# Editing an antibody against UPF0102 protein A3D35_03415

The target is UPF0102 protein A3D35_03415 from the Parcubacteria group, possibly a single domain of it. The binder is an antibody Fv, with each chain numbered sequentially.

Target sequence: MDTRELGNLGEKLACEYLVEKGFNILGKNYTVPTGRQGIIWGEIDIIAKKKFKLFSKNDKIIHFVEVKTILSSLKGGFYPEDRVNYKKQKKLRQLSEIWLKNNRLKENHPYQIDVVGVTMSNNFKDSKIDYFENIVSDV

Starting design: VH: QVQLVQSGAEVKKPGASVKVSCKAFGYTFTSHSIHWVRQAPGQGLEWVGWIIPSLGYTRYAQKFQGRVTMTRDTSISTAYMELSRLRSDDTAVYYCARGQGRNISVLDSWGQGTMVTVSS VL: DIQMTQSPSSVSASVGDRVTIACQASQYISKSLNWYQQRPGKAPQLLIYAADKLQSGVPSRFSGSGSGTDFTLTINSLQPEDFATYYCQQDLVSPATFGGGTKLEIK

Structure prediction before any mutation:
Amino acid sequence: MDTRELGNLGEKLACEYLVEKGFNILGKNYTVPTGRQGIIWGEIDIIAKKKFKLFSKNDKIIHFVEVKTILSSLKGGFYPEDRVNYKKQKKLRQLSEIWLKNNRLKENHPYQIDVVGVTMSNNFKDSKIDYFENIVSDV
Amino acid sequence: QVQLVQSGAEVKKPGASVKVSCKAFGYTFTSHSIHWVRQAPGQGLEWVGWIIPSLGYTRYAQKFQGRVTMTRDTSISTAYMELSRLRSDDTAVYYCARGQGRNISVLDSWGQGTMVTVSS
Amino acid sequence: DIQMTQSPSSVSASVGDRVTIACQASQYISKSLNWYQQRPGKAPQLLIYAADKLQSGVPSRFSGSGSGTDFTLTINSLQPEDFATYYCQQDLVSPATFGGGTKLEIK
């Protein structure tokens, strides 16, 4: 099993889930290079914003989404959301702020970091999506 | 060098099933998705569904759910689409097409098409 | 499902003309929009992917633009081989729906 292959499918399913939940997808697989050719400093899996809603004040919030994917046969330990450790959370915050700057948004523009956990059955016929909003304290 | 070669034209009666094959050449079959797209005479393109050959993962347009099955045999680099309980409005050219990557729906190479005619 | 609306449904033009074809998505798809050309009796061929990226081997007279919901295919200086039907397609979510097509005919 190629873990990149599973992750790529998980990202597609996460994207479809977010669209169904009323998000506009602003970007996928946003990369920040190191300046050395072929070397990536970091990546954000999905960048999204909720569609305008009449009674919502927070349709401006940019959601920077990390996608984690696992097979259901991996019992007894792994939860998709558990794989976003402190070091990864810090990097995601830095990447988010780079994206905001590159899209001409103010440094204090509201944003949050979310996790979408994707659990696939072993035969790939069933999936479960767990969405964890705002996993990093204070935007 | 990328080539997708489909099985020949089929004539079927209503209620029958058809299975179209799509053999891939010139690339690593398991590194690209395979999509099926149909075109009724004089009409536009309609996405039927796709398969990720390495995983066997499939997704179908809702309209075909329950009537279509997509499979593959990675040992001979061949994808298949089977459509059951055929109706006259299933008359179309059925194309297989290759995605740019494993789970990408940008269709960068197409088979020649297979005409399926459903008539009484 | 995301609906894709193309306009016009047909257009008549002469060799050397510039033609624009519009495609509109029923919801935001960022740049997940592709363009295909289909000559009579042939399979479709990819022209442009990711809204504005030219597929290898496609002449530079073809260009694409747009993001979000509104997209345009432009053909500069039409050639005889460009008389065909053109389809847009979104690839953000399944089903990867196509527009209804635009038939480009010689005047």
């Amino acid at each position: 099993m190629d873990t990149r292959e599973l992750g790529n499918l998980g990202e597609k399913l996460a994207c479809e889930y977010l669209v169904e939940k009323g998000f506009n997808i602003l970007g996928k697989n946003y990369t920040v290079p190191t300046g050395r050719q072929g070397i990536i400093w970091g990546e954000i899996d999905i960048i999204a914003k909720k569609k305008f809603k009449l009674f919502s004040k927070n349709d401006k919030i940019i959601h920077f989404v990390e996608v984690k994917t696992i097979l259901s046969s991996l019992k007894g330990g792994f939860y998709p959301e558990d794989r976003v450790n402190y070091k990864k959370q810090k990097k995601l915050r830095q990447l988010s702020e780079i994206w905001l700057k590159n899209n001409r948004l103010k440094e204090n523009h509201p944003y949050q970091i979310d996790v979408v956990g994707v659990t696939m059955s072993n035969n790939f016929k069933d999936s479960k999506i767990d969405y964890f909003e705002n996993i990093v304290s204070d935007v | 060098q990328v080539q997708l070669v489909q099985s020949g034209a089929e004539v079927k009666k209503p209620g029958a099933s058809v299975k179209v094959s799509c053999k891939a050449f010139g690339y690593t079959f398991t590194s690209h998705s395979i999509h099926w797209v149909r075109q009724a005479p004089g009409q536009g393109l309609e996405w039927v569904g796709w398969i990720i050959p390495s995983l066997g993962y499939t997704r179908y347009a809702q309209k075909f759910q329950g009537r279509v099955t997509m499979t593959r045999d990675t040992s001979i680099s061949t994808a298949y689409m089977e459509l059951s309980r055929l109706r006259s409005d299933d008359t179309a050219v059925y194309y297989c097409a290759r995605g740019q990557g494993r789970n990408i729906s940008v269709l960068d190479s197409w088979g020649q098409g297979t005409m399926v005619t459903v008539s009484s | 499902d995301i609906q894709m609306t193309q306009s016009p449904s047909s257009v008549s033009a002469s060799v050397g003309d510039r033609v624009t074809i519009a495609c509109q998505a029923s919801q935001y798809i960022s740049k997940s929009l592709n363009w295909y050309q289909q000559r009579p009796g042939k399979a479709p061929q990819l022209l442009i992917y990711a809204a504005d990226k030219l597929q290898s081997g496609v002449p530079s007279r073809f260009s694409g633009s747009g993001s979000g919901t509104d997209f345009t295919l432009t053909i500069n200086s039409l050639q005889p081989e460009d008389f065909a039907t053109y389809y847009c397609q979104q690839d953000l979510v399944s089903p990867a729906t196509f527009g209804g097509g635009t038939k480009l005919e010689i005047k």

The site centers on a helix running through target Glu5 to Val19, flanked by strands and loops. The heavy chain covers a hydrophobic patch of target Leu9, Met120 and Phe124, while the light chain meets target Cys15, Val19 and Ile25. Both reach target Glu16.

All structures and binding outcomes here are computed estimates, and none has been measured. Each design is made from, and compared with, the best so far, called the reference.

## Heavy Ser54→Arg / light Val93→Phe

What happens when two small interface residues grow?

Prediction: The design scores far below the reference. Heavy Ser54 hydrogen-bonds to target Glu5, and light Val93 rests against target Glu16 and Val19. The edited antibody cannot be placed reliably. Crowding is plausible at either position.

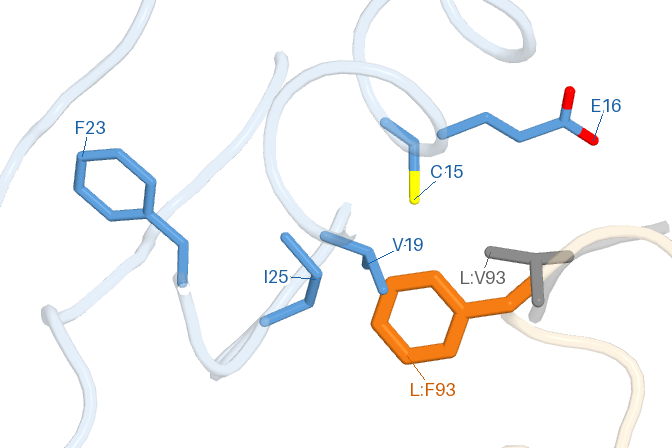
Light Val93→Phe overlaid on the reference pose, with the old side chain gray, the new one orange, and target Cys15, Glu16, Val19, Phe23 and Ile25 blue. These views use one predicted model apiece and draw its polar contacts as dashes; only those that persist from model to model count as bonds in the text.

## Light Ser94→Thr

Does an added methyl group matter here?

Prediction: The score is about level, and the reference stays. Like serine, light Thr94 hydrogen-bonds to target Glu16 through backbone and side chain, consistent with keeping the hydroxyl. Heavy Leu55 also picks up target Met1.

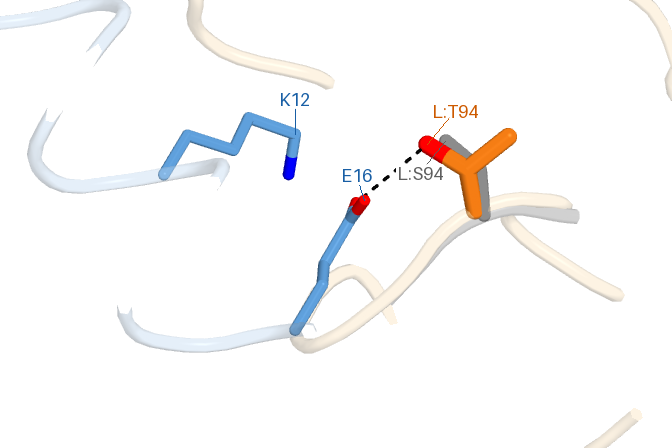
Light Ser94→Thr beside target Lys12 and Glu16.

## Heavy Asn103→Tyr / light Tyr28→Asn

What if an amide and a ring trade places?

Prediction: The calculation strongly disfavors the exchange. In the reference, heavy Asn103 touches target Asn8 and hydrogen-bonds to its backbone, while light Tyr28 lies against target Asn24. No dependable arrangement emerges afterward to show which edit costs more.

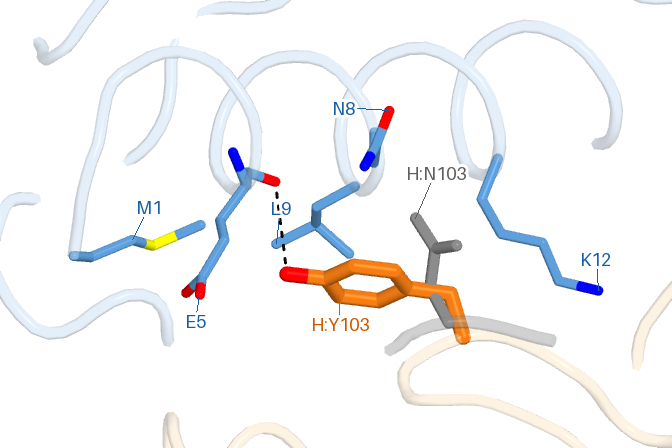
Heavy Asn103→Tyr with target Glu5, Asn8, Leu9 and Lys12.

## Heavy Leu55→Phe / light Ser30→Tyr

How does a new ring on each chain fare?

Prediction: This is a much poorer predicted binder. Heavy Leu55 ordinarily meets target Glu5 and Phe124, and light Ser30 hydrogen-bonds to the backbone of target Leu26. The rings may be too bulky, though their contacts are uncertain.

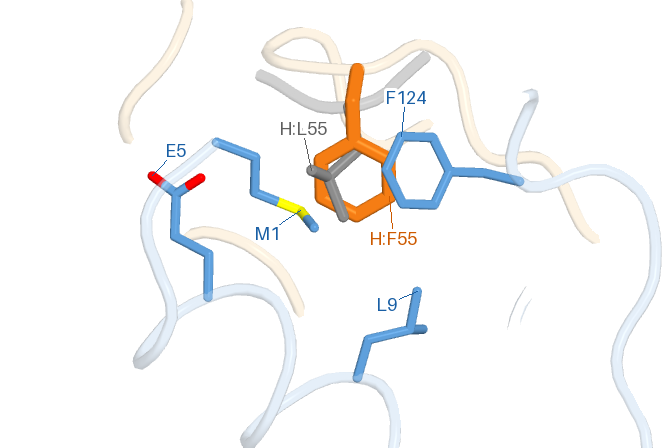
Heavy Leu55→Phe among target Met1, Glu5, Leu9 and Phe124.

## Heavy Ser54→Arg / heavy Ser105→Asp

What comes of putting opposite charges near target Glu5 and Lys12?

Prediction: The pair is computed to be highly unfavorable. It replaces heavy Ser54, bonded to target Glu5, and heavy Ser105, which only grazes target Lys12. No convincing complex results, suggesting that complementary charges also need suitable geometry.

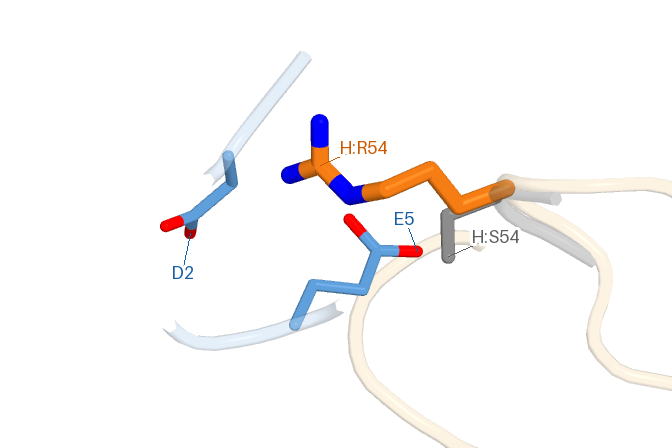
Heavy Ser54→Arg overlaid on the reference pose near target Asp2 and Glu5.

## Light Ser32→Trp / light Leu92→Met

What do a large ring and a flexible side chain do together?

Prediction: The design is far inferior by the score. In the reference, light Ser32 brushes target Lys28, and light Leu92 nestles against target Cys15, Ile25 and Lys28. The new contacts are unresolved, and either edit might disturb that fit.

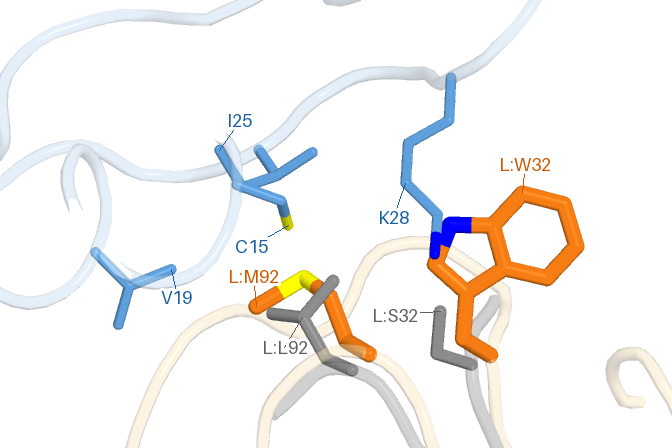
Light Ser32→Trp / light Leu92→Met overlaid on the reference pose with target Cys15, Val19, Ile25 and Lys28.

## Heavy Leu55→Tyr

How does tyrosine compare with leucine here?

Prediction: It scores below the reference. Leucine's packing against target Glu5 and Phe124 gives way to an uncertain placement. Since the edit stands alone, it suggests that leucine's shape suits this spot better than a long, polar-tipped ring.

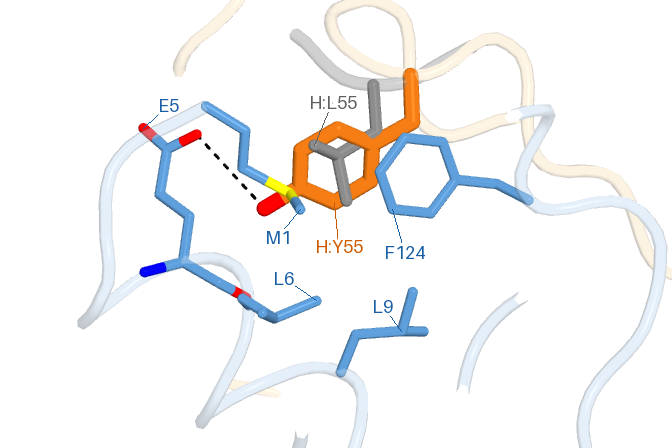
Heavy Leu55→Tyr with target Glu5, Leu6, Leu9 and Phe124.

## Heavy Arg102→Asn / light Val93→Arg

What if one chain loses an arginine and the other gains one?

Prediction: The result is heavily disfavored by the calculation. Asparagine cannot reproduce the salt bridge from heavy Arg102 to target Asp2. Light Arg93 brings a long, charged side chain to where valine meets target Glu16 and Val19. Either could matter, but no trustworthy structure settles it.

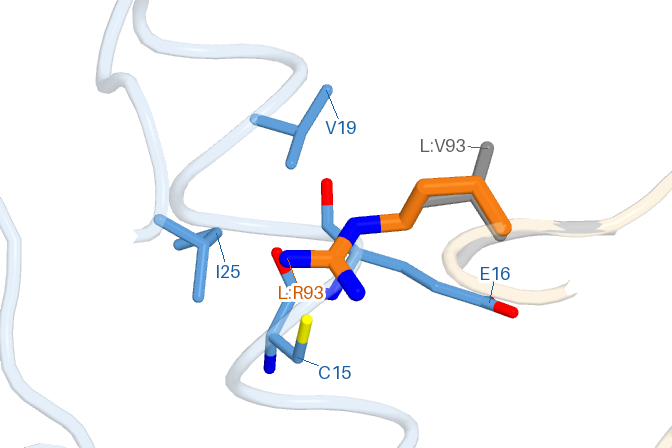
Light Val93→Arg overlaid on the reference pose with target Cys15, Glu16, Val19 and Ile25.

## Light Ser30→Asp / light Ser94→Thr

How does threonine fare alongside a new acid?

Prediction: The design scores well below the reference, by a large margin. Its binding geometry is unclear. Light Ser94→Thr alone is neutral, so suspicion falls on light Asp30, whose carboxylate cannot donate a hydrogen bond to the backbone of target Leu26 as serine can.

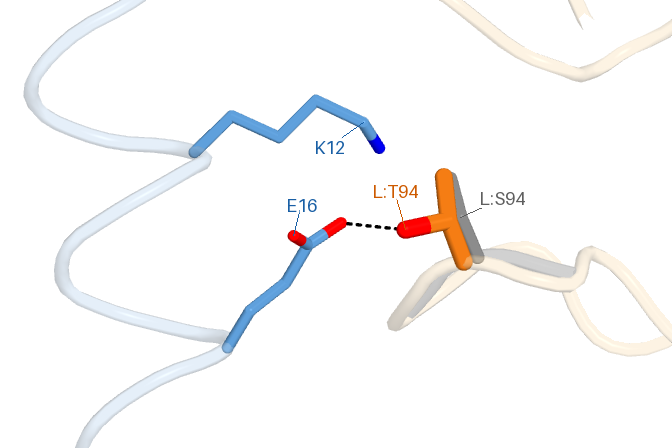
Light Ser94→Thr with target Lys12 and Glu16.

## Heavy Leu55→Tyr / heavy Tyr57→Ile

What follows from moving the ring along this loop?

Prediction: The move is computed to be very unfavorable. Heavy Tyr57 normally covers target Leu9, Met120 and Phe124, and the variant finds no reliable fit. The drop exceeds that of heavy Leu55→Tyr alone, suggesting that isoleucine cannot replace the ring's broad surface.

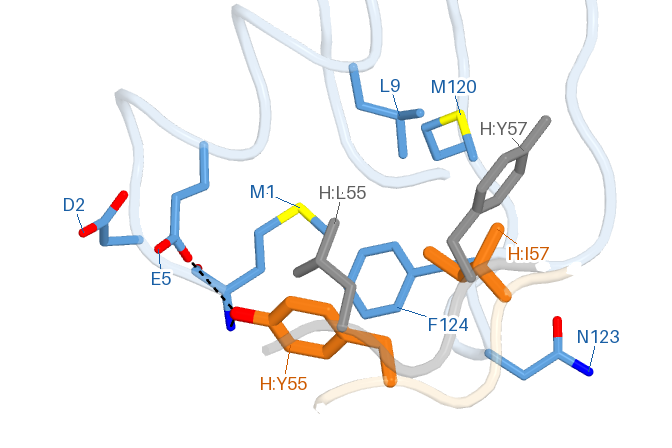
Heavy Leu55→Tyr / heavy Tyr57→Ile near target Glu5, Leu9, Met120 and Phe124.

## Heavy Leu107→Phe / light Ser94→Thr

How does threonine fare alongside a new phenylalanine?

Prediction: The calculation favors this design, which becomes the reference. Light Thr94 keeps its bonds to target Glu16, while light Ser30 loses its bond to target Leu26. Threonine alone is neutral, which implicates heavy Phe107 or the combination. Neither residue at heavy 107 steadily touches the target, so the contacts leave the gain unexplained.

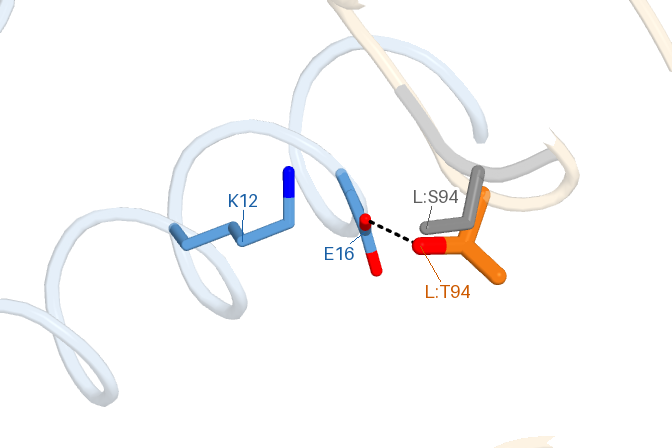
Light Ser94→Thr next to target Lys12 and Glu16.

## Heavy Trp50→Gln / heavy Ser54→Tyr

What if one position sheds a ring and another acquires one?

Prediction: By the score, this is greatly inferior. The reference sets heavy Trp50 against target Lys12 and bonds heavy Ser54 to target Glu5. With the variant's placement in doubt, lost packing and added crowding are both possible causes.

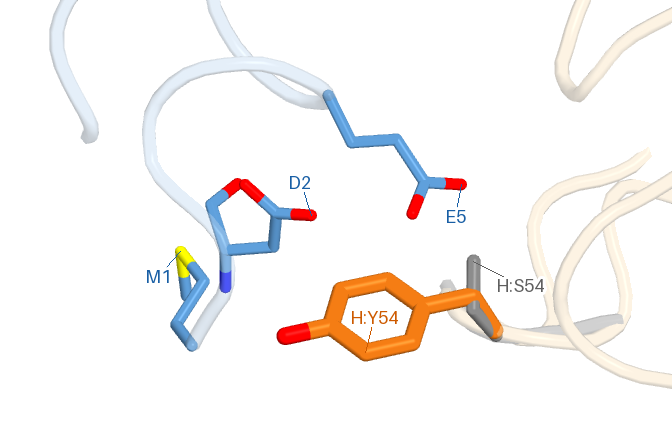
Heavy Ser54→Tyr overlaid on the reference pose with target Met1, Asp2 and Glu5.

## Heavy Arg59→Lys / light Ala96→Val

Do two conservative edits register?

Prediction: They give a better predicted binder, and both carry forward. Heavy Lys59 preserves arginine's salt bridge to target Glu16, and light 96 has no lasting target contact before or after. Heavy Leu55 gains packing against target Leu9, perhaps through a small shift that cannot be credited to either edit alone.

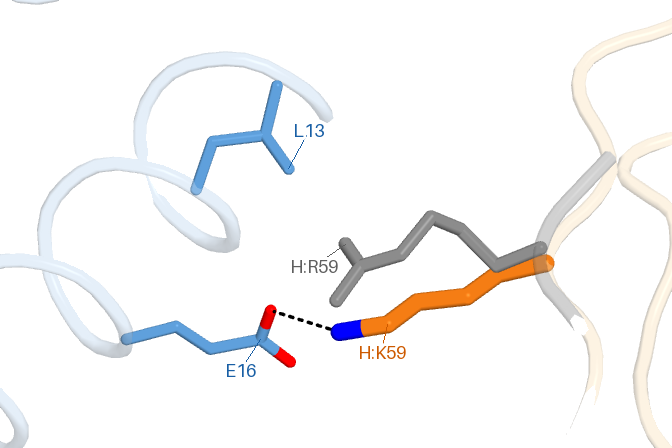
Heavy Arg59→Lys with target Leu13 and Glu16.

## Heavy Ile104→Leu

Does it matter where a side chain branches?

Prediction: Leucine is superior by the score and joins the reference. It settles against target Asn8, where isoleucine makes no consistent contact. Heavy Arg102 gains a salt bridge to target Glu11 and contact with target Asn29, and heavy Ser54 presses against target Glu5. Meanwhile, heavy Trp50 leaves target Lys12, and heavy Asn103 releases target Asn8. The benefit may come from this wider rearrangement.

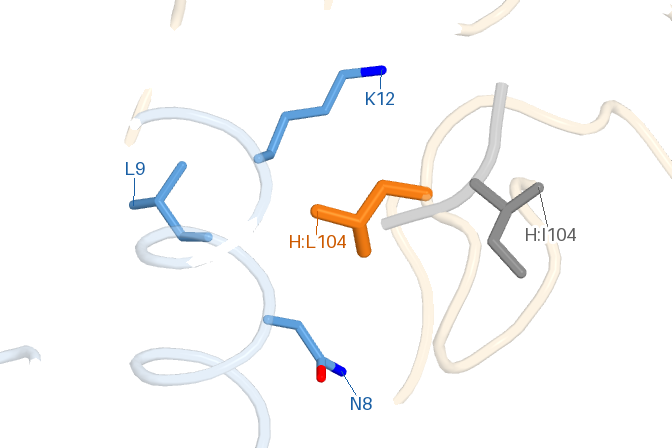
Heavy Ile104→Leu beside target Asn8, Leu9 and Lys12.

## Heavy Leu55→Val

What does a shorter hydrophobic side chain do?

Prediction: Valine is disfavored by the calculation. It keeps target Phe124 and adds target Met1, but gives up target Glu5 and Leu9. Heavy Ile52 and heavy Ser54 also lose packing, so leucine's reach appears to help seat the whole loop.

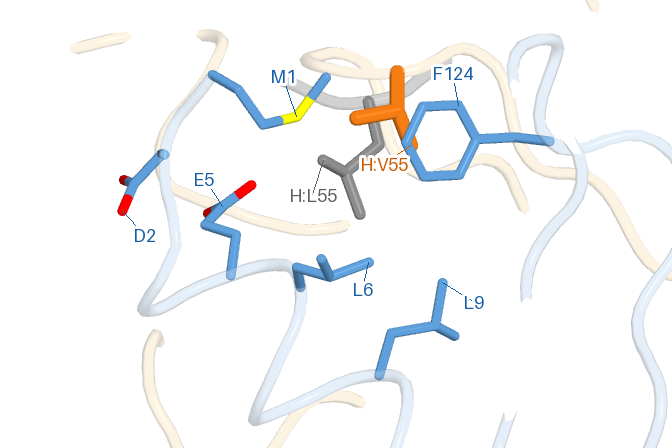
Heavy Leu55→Val among target Met1, Glu5, Leu9 and Phe124.

## Heavy Gly101→Ser

What happens when glycine acquires a side chain?

Prediction: The design scores about the same, and the edit is not kept. Glycine only skims target Asn8, whereas serine's backbone hydrogen-bonds to it. A new bond need not bring a net gain, possibly because it displaces bonds to water.

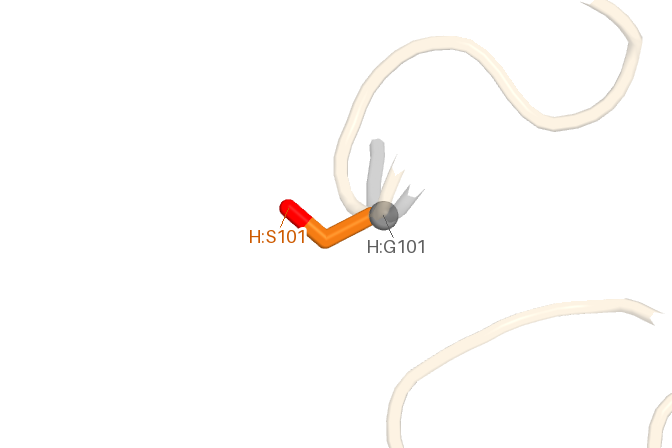
Heavy Gly101→Ser, with no target residue near enough to draw.

## Light Tyr28→Val / light Val93→Tyr

What if tyrosine and valine change places?

Prediction: The swap scores far below the reference. Light Tyr28 spans target Asn24 and Leu26, and light Val93 fits against target Glu16 and Val19. The replacements cannot be located with confidence, but one may be too small or the other too large.

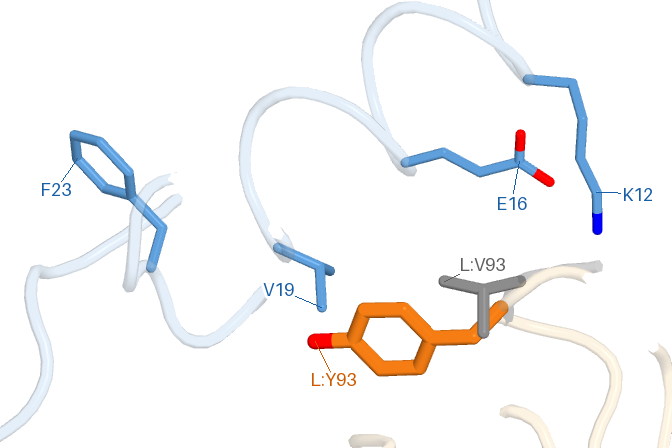
Light Val93→Tyr overlaid on the reference pose with target Lys12, Glu16, Val19 and Phe23.

## What does this target want?

The best design carries heavy Arg59→Lys / heavy Ile104→Leu / heavy Leu107→Phe / light Ser94→Thr / light Ala96→Val. It scores far above the start, and its interface is modelled with confidence.

Final design: VH: QVQLVQSGAEVKKPGASVKVSCKAFGYTFTSHSIHWVRQAPGQGLEWVGWIIPSLGYTKYAQKFQGRVTMTRDTSISTAYMELSRLRSDDTAVYYCARGQGRNLSVFDSWGQGTMVTVSS VL: DIQMTQSPSSVSASVGDRVTIACQASQYISKSLNWYQQRPGKAPQLLIYAADKLQSGVPSRFSGSGSGTDFTLTINSLQPEDFATYYCQQDLVTPVTFGGGTKLEIK

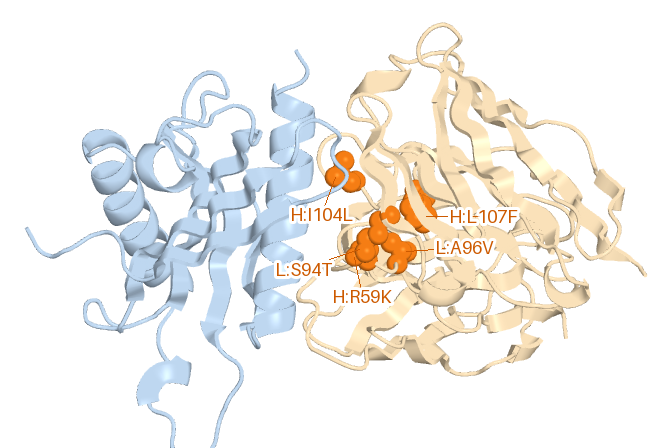
The final complex, with the target pale blue, the binder pale orange, and side chains that differ from the start as orange spheres.

The predictions favor hydrophobic cover around target Leu9, Met120 and Phe124, supplied by heavy Trp50, Ile52, Leu55 and Tyr57. The evidence is clearest at heavy 55, where leucine outscores both tyrosine and valine. Leucine is also preferred to isoleucine at heavy 104, against target Asn8. Light Leu92 and Val93 provide aliphatic packing around target Cys15, Val19 and Ile25, while light Tyr28 lays its ring on target Asn24 and Leu26.

The favored model also gives the target's acids partners. Heavy Arg102 bridges to target Glu11 and Glu43. Target Glu16 takes a positive side chain at heavy 59 and a small hydroxyl-bearing one at light 94. The backbone of light Asp91 bonds to target Lys12, and light Ser30 again bonds to the backbone of target Leu26.

The predictions argue against bulky residues at heavy 54 and light 93, and against aspartate or tyrosine at light 30, although these warnings all come from paired edits. Overall, they favor modest changes of shape that preserve each position's chemical character.